# Side chains at the interface of a minibinder and an Aeromonas DUF469 protein

The target is a DUF469 domain-containing protein from Aeromonas.

Target sequence: MYDPTKKRSRRLRKKLHLGEFQKFGFPLTFTFDPQQTDFDEALDNWLAFAESQAWGFYGGGAIADHIINGYLCQFDGGTLTEQDRAASEKWLAAQPWVTSHQVAPLTDAWYGPFEA

Starting minibinder: GPLTEEDKAELQRVFREARAIHKRIRPHLKSVGFFRPPEGPVETLEEAVEVVREQQKDSFPPSAPEEIREEAIRELAPLFLIFARLVHKARQQ

Co-folded model of the target and the binder:
């Protein structure tokens, strides 16, 4: 019988990436000081850090505005956590060429939202 | 299925090569946008070209030479095909 409080089987939850099978990521945005660095150097430094954490980064930036932004997640079936948000915050705060940063809350890496 | 270590290395290579293409043409760009997962399977180079064209359309100002844009799309498309294949594999868990 259909039980309205029991929405989906475990098999369906796994297939649809719901419940205990959810994966998480988060959006972020930062700006950099064009007197200290340029767009390509800033992006390459950020990408090197993301790679060191085994993070994927879907994004890029607005070149003339000195903005780098995108969505962080893991490509390999893992999930990001509040510790990963904190690590990104700490790293960005430590870079003297970063002028502002905003690390958004975790979202569903499958269904979004993917922008803050 | 799950991505192997070889698959992960291939993804890293794809992103590095796409980055190199964007750096080469940077004087012609107003923004950079990395690949995004496609909604469905992308199985041919022709399909990849069309998806890349759509994903990269806002990266170029109207003043950018069409030859630069089209060549970039053609260079990015084979990389996108590899990316899309690996994303599809990861989603099949």
């Amino acid at each position: 019988m259909y039980d309205p409080t029991k929405k989906r089987s475990r098999r369906l939850r796994k297939k649809l990436h719901l419940g205990e099978f959810q994966k998480f990521g988060f959006p972020l945005t930062f700006t950099f000081d064009p007197q200290q660095t340029d767009f390509d150097e800033a992006l390459d430094n950020w990408l090197a850090f993301a790679e060191s954490q085994a993070w994927g980064f879907y994004g890029g930036g607005a070149i003339a505005d000195h903005i780098i932004n995108g969505y962080l997640c893991q490509f390999d079936g893992g999930t990001l956590t509040e510790q990963d948000r904190a690590a990104s915050e700490k790293w960005l705060a430590a870079q003297p060429w970063v002028t502002s940063h905003q690390v958004a809350p975790l979202t569903d890496a499958w269904y979004g939202p993917f922008e803050a | 299925g799950p991505l192997t270590e070889e698959d992960k290395a291939e993804l890293q290579r794809v992103f590095r090569e796409a980055r190199a293409i964007h750096k080469r043409i940077r004087p012609h760009l107003k923004s950079v946008g990395f690949f995004r997962p496609p909604e469905g399977p992308v199985e041919t180079l022709e399909e990849a070209v069309e998806v890349v064209r759509e994903q990269q359309k806002d990266s170029f100002p109207p003043s950018a030479p069409e030859e630069i844009r089209e060549e970039a799309i053609r260079e990015l498309a084979p990389l996108f095909l590899i990316f899309a294949r690996l994303v599809h594999k990861a989603r099949q868990q």

Every structure and binding effect described here is computed, not measured.

## Helix 1 and the loop that follows it

Round 1 combines R19W in the binder's helix 1 with V32T in the following loop. With these swaps, the complex is predicted to be far less stable than with the starting design, which remains the reference. Binder R19 forms salt bridges with target D40 and D44. Tryptophan spreads over target F39, L43 and L47 and hydrogen-bonds to D44, but has no charge to offer the acids. Binder T32 keeps the backbone hydrogen bond to target G61 but loses I63, while binder L11 and F15 come off target F75. Either swap could account for the damage.

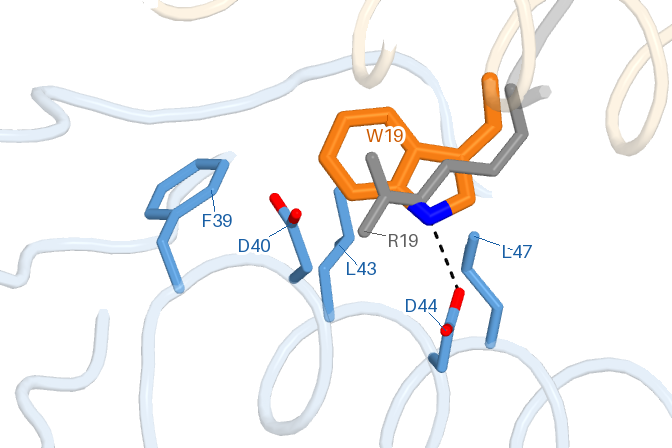
R19W with target F39, D40, L43, D44 and L47, showing the old side chain in gray, the new one in orange and the target's residues in blue. The close-ups each come from a single predicted structure, whose polar contacts are dashed; the description keeps to bonds found in a majority of the models.

Round 2 tries V32N alone, which the prediction says disfavors complex formation. The binder's valine rests against target F39, G60 and I63. Asparagine retains only F39 and the backbone bond to G61, and binder R26 also loses target I63. I infer that a polar amide is a poor match for this greasy patch. The valine stays.

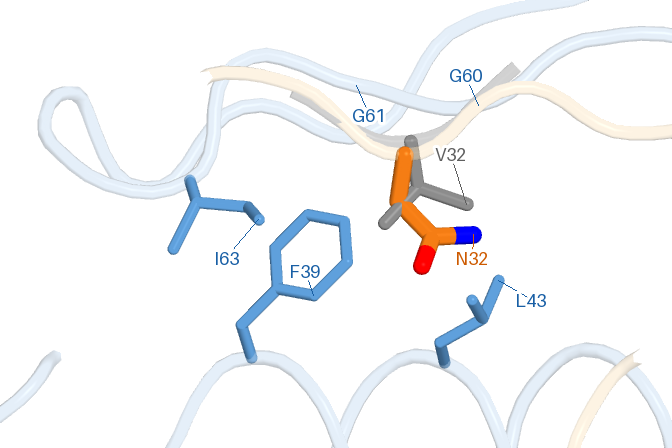
V32N with target F39, L43, G60, G61 and I63.

Round 3 puts Q12L and F15R into helix 1. The binder bearing them is expected to stick better than the reference. Where Q12 only grazes target E51, leucine lies against both E51 and F75. Binder position 15 leaves target F75 for L47, while binder R16 gains a salt bridge to target E51, R19 reaches target L47, and R26 settles against target D40. Leucine may take over the cover of target F75 as the arginines engage elsewhere, though neither swap can be credited alone. Both carry forward.

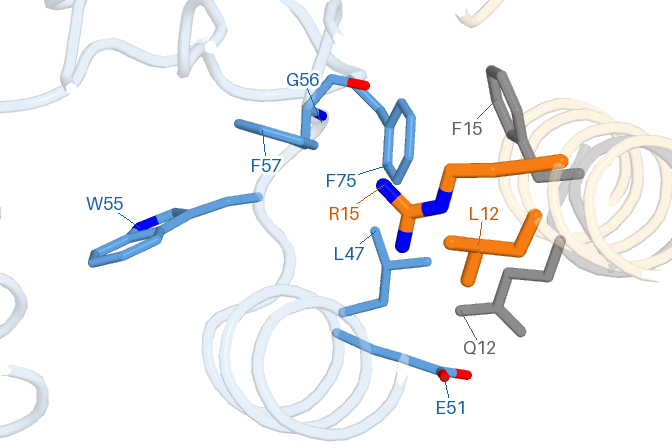
F15R and Q12L with target L47, E51, W55, G56, F57 and F75.

Round 4 tests R19F, and the predicted effect on binding is strongly unfavorable. Phenylalanine touches only target L43, giving up the salt bridges to D40 and D44, the hydrogen bond to the D40 backbone and the contact with L47. Binder K23 now leans on target D40, evidently without making up the loss. This swap isolates position 19, and suggests that a ring cannot replace a side chain whose stem covers the leucines while its charged tip meets the acids. R19 stays.

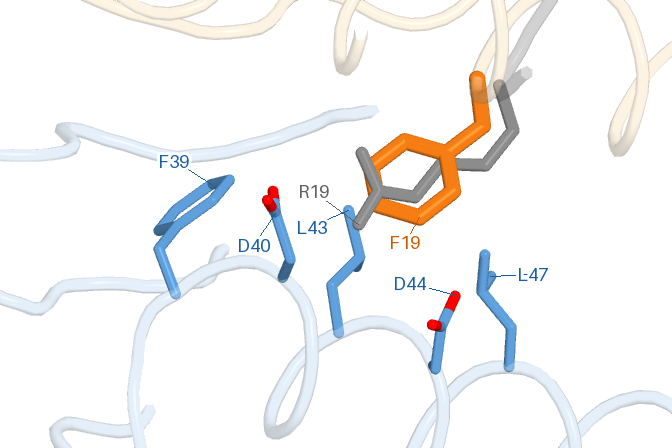
R19F with target F39, D40, L43, D44 and L47.

## Around target E51 and W110

Round 5 pairs R16H in helix 1 with R91Q in helix 3. With these in place, modelled binding is about the same. Histidine trades the salt bridge to target E51 for a hydrogen bond and packing, and glutamine lies on target W110 as arginine does. Binder K8 loses its salt bridge to target D76, and binder R15 and R19 slip off target L47. Neither replaced charge seems essential, perhaps because each new residue keeps its partner. The reference is unchanged.

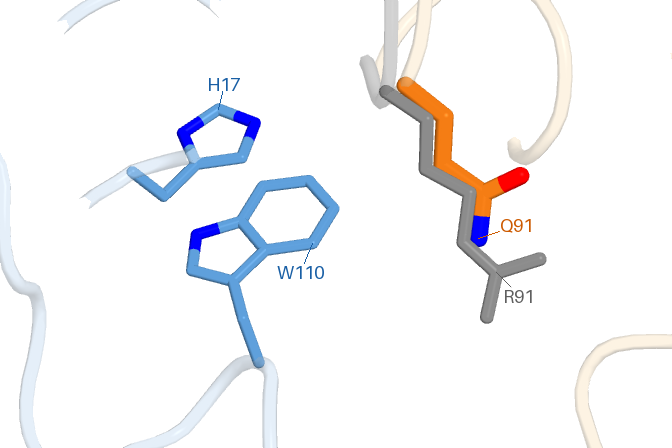
R91Q with target H17 and W110.

## The binder's loops

Round 6 makes the loop swap F34L. Relative to the reference, it strengthens the predicted association. Leucine preserves the backbone hydrogen bond to target G59 and the packing against L47, F57 and G59, but no longer reaches L43. Binder K23 gains packing on target D40 as binder R19 loses it. The contacts alone do not explain the gain; possibly a smaller aliphatic group fits more easily between the target's helix and strand. F34L joins the reference.

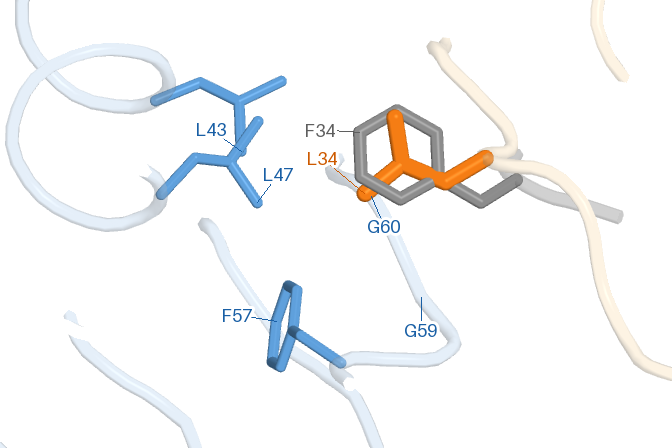
F34L with target L43, L47, F57, G59 and G60.

Round 7 brings E39P and P61L. If the binder acquires them, the complex is expected to be about as stable as before. Adding or removing proline can alter a loop's flexibility, but neither of these loop positions holds a lasting contact with the target in either form. Neither swap is kept.

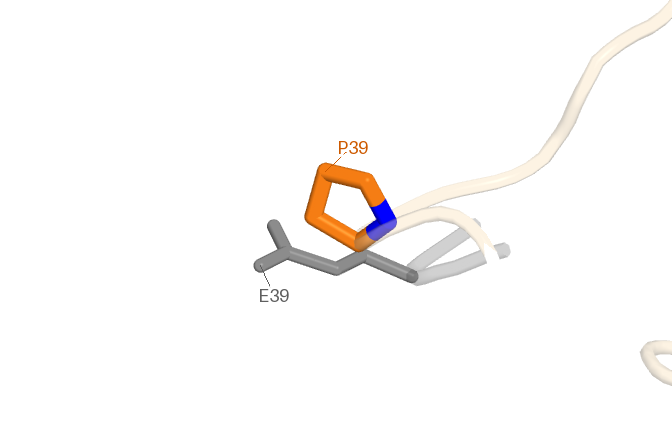
E39P, with no target residue near enough to draw.

## Along helix 1 and its flanking loops

Round 8 combines L11V and R26P, which are predicted to disfavor complex formation severely. Valine still touches target F75, as leucine does. Proline, however, loses the arginine's salt bridge to target D40 and its packing on D40 and I63, and binder L34 loses target L47. Proline also lacks the amide hydrogen a helix needs, so it may disturb the approach to the binding loop. I suspect R26P, although the pairing leaves that unproven. Both are dropped.

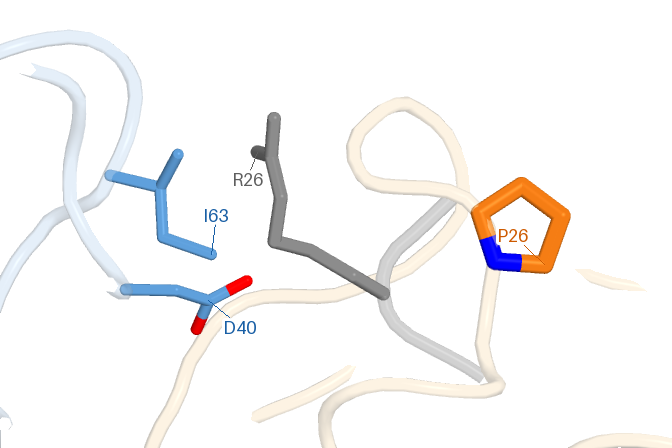
R26P with target D40 and I63.

Round 9 introduces A18Q in helix 1 and G33Q in the loop. This binder is predicted to hold the target better than the reference. Position 18 makes no steady target contact before or after, and position 33 only brushes target G59 in either form. Elsewhere, binder R15 gains a hydrogen bond to the backbone of target F57, while binder L11 leaves target F75. The direct contacts offer no explanation, though replacing glycine might restrain the loop between V32 and L34. Both swaps carry forward.

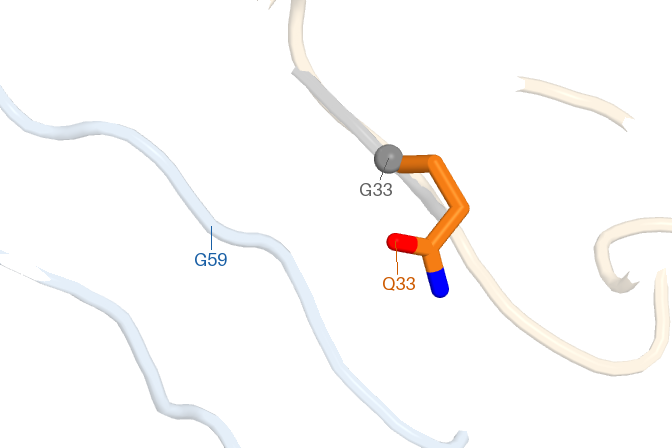
G33Q with target G59.

Round 10 tries L3Y with R19L, and the computed effect on binding is unfavorable. Near the binder's N terminus, tyrosine keeps the backbone hydrogen bond to target D76 and shifts its packing from D76 to F75, while binder P2 moves against target D76. Leucine at 19 retains only target L47, losing L43 and the salt bridges to D40 and D44. Every replacement of R19 so far removes its charge and ranks lower, which makes that the likelier cause. The reference stands.

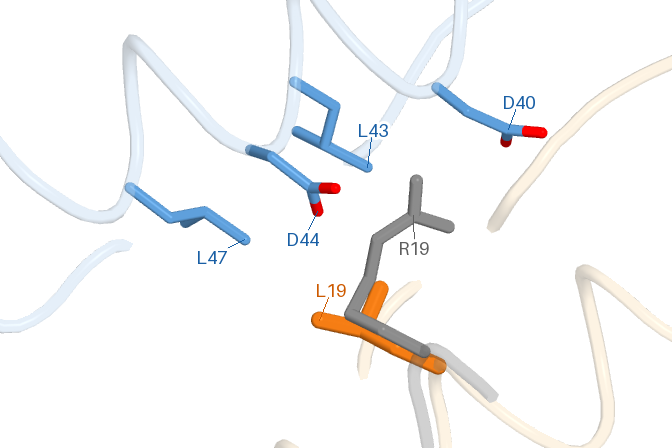
R19L with target D40, L43, D44 and L47.

## The scaffold behind the interface

Round 11 places D7E in helix 1 and E66P in helix 3. With both present, the binder is expected to bind much as before. Neither position engages the target steadily, before or after. D7E preserves the charge, and position 66 apparently accommodates proline. The swaps are not retained.

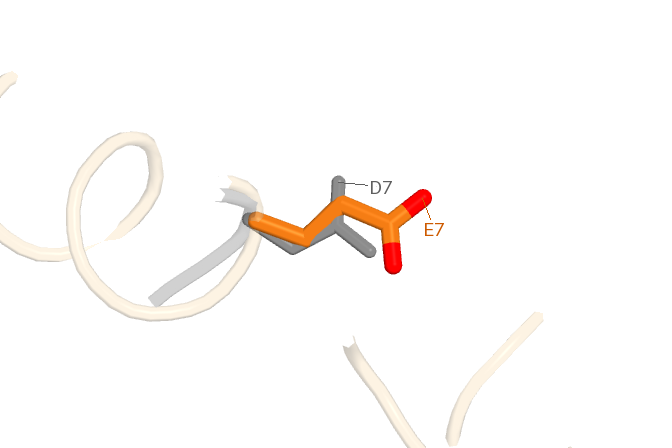
D7E, with no target residue close enough to show.

Round 12 makes V51I in helix 2 and A64M in a loop. Compared with the reference, they leave the predicted association essentially unaltered. Both positions remain without stable target contacts. Hydrogen bonds appear from binder R19 to the backbone of target D40 and from binder Q93 to that of target F75, yet the ranking does not follow them. The reference stays.

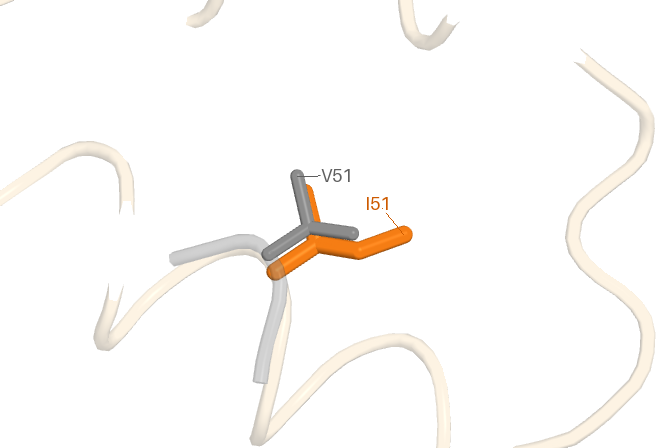
V51I, with no target residue within drawing distance.

## The edges of the interface

Round 13 pairs R26Y with R91V. Given these swaps, the modelled complex is about as stable as before. Tyrosine gives up the salt bridge to target D40 but lies against F39, D40 and I63, and valine keeps the arginine's contacts with target F75 and W110. Binder position 26 thus seems able to do without a charge, which points to lost packing or helix distortion if proline is the culprit in round 8. Neither swap is adopted.

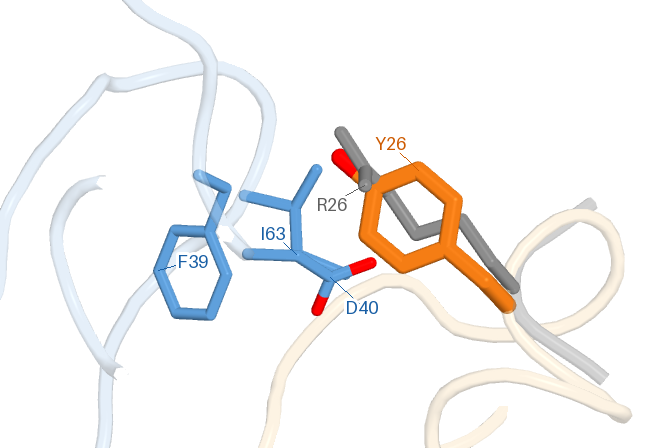
R26Y with target F39, D40 and I63.

Round 14 tests P2R and K8R, which are predicted to leave complex formation largely unaffected. Binder position 2 goes from skimming target D76 to hydrogen-bonding it through the backbone, as losing proline permits. Arginine at 8 repeats the lysine's salt bridge to that same acid, so either cation appears to serve. The reference is unchanged.

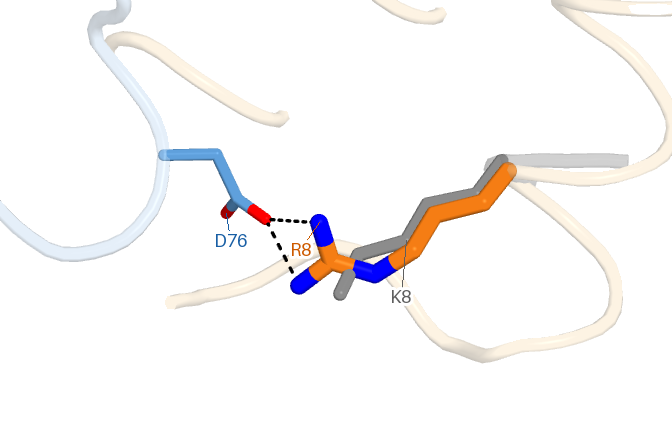
K8R with target D76.

Round 15 tries P2R with I68V in helix 3. The resulting binder is expected to stick about as well as the reference. This time R2 only skims target D76, so its hydrogen bond looks marginal, and binder position 68 has no persistent target contact with either side chain. Neither is kept.

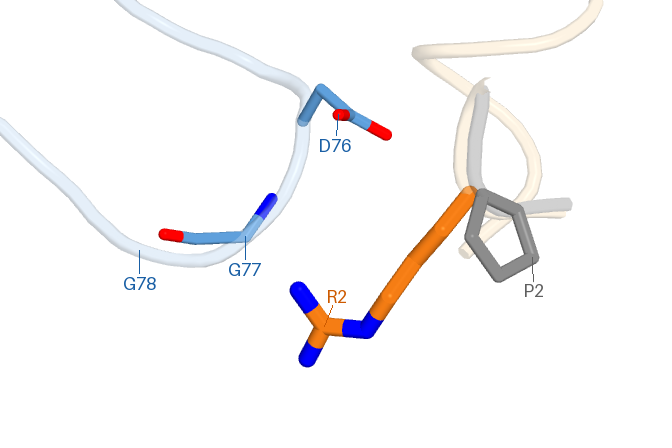
P2R with target D76, G77 and G78.

Round 16 makes the loop swap K30R, with no appreciable effect on predicted binding. Both residues form a main-chain hydrogen bond with the backbone of target I63, which presumably depends little on which basic side chain is attached. K30 stays.

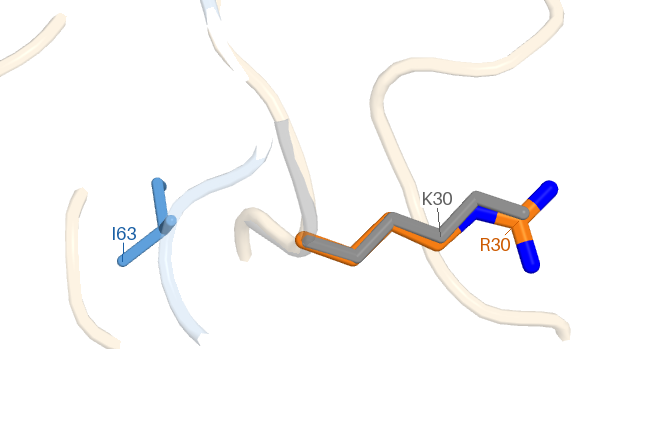
K30R with target I63.

Round 17 puts E10L into helix 1. With it in place, computed binding is about the same. Neither glutamate nor leucine makes steady contact with the target, which may be why removing the charge matters so little. E10 stays.

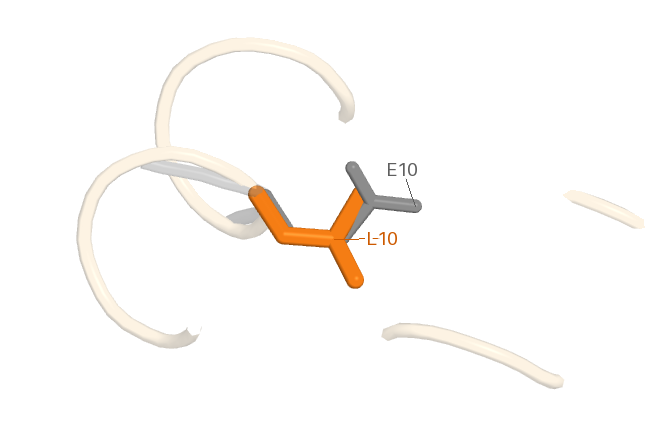
E10L, with no target residue near enough to draw.

## The interface as a whole

The highest-ranked design is the reference from round 9. It carries Q12L, F15R, A18Q, G33Q and F34L, and is predicted to bind far better than the start, with a confidently modelled interface.

Final sequence: GPLTEEDKAELLRVRREQRAIHKRIRPHLKSVQLFRPPEGPVETLEEAVEVVREQQKDSFPPSAPEEIREEAIRELAPLFLIFARLVHKARQQ

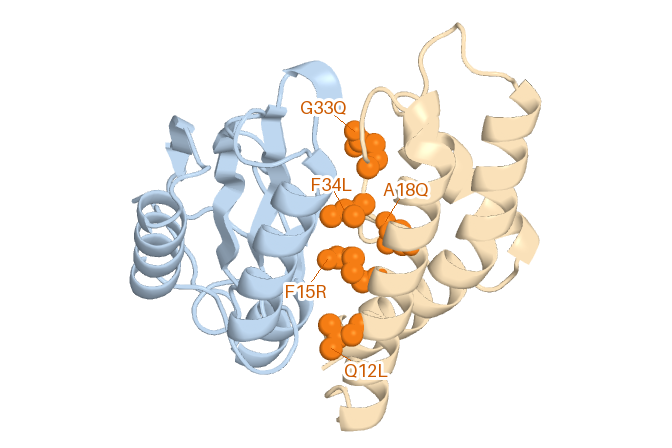
The whole final complex, with the target in pale blue, the binder in pale orange and the side chains that differ from the start as orange spheres.

The predictions favor a binder helix that turns a basic face toward target D40 and D44. Arginine at 19 is the clearest preference, pairing with those acids while covering target L43 and L47, with binder K23 and R26 alongside. Position 26 also accepts tyrosine, which preserves packing. Binder L12 and R15 are favored as a pair, lying against target E51 and L47, and Q18 and Q33 are favored together for less evident reasons.

In the following loop, the favored designs bond the backbone of binder positions 30, 32 and 34 to target I63, G61 and G59. They carry modest aliphatic side chains there: valine at 32 against target F39, and leucine rather than phenylalanine at 34 against target L47 and F57. The edges are more permissive, with lysine or arginine at binder position 8 meeting target D76, and arginine, glutamine or valine at 91 meeting target W110. The predictions argue against an uncharged hydrophobe at binder position 19, a polar side chain at 32 and, less certainly, proline at 26.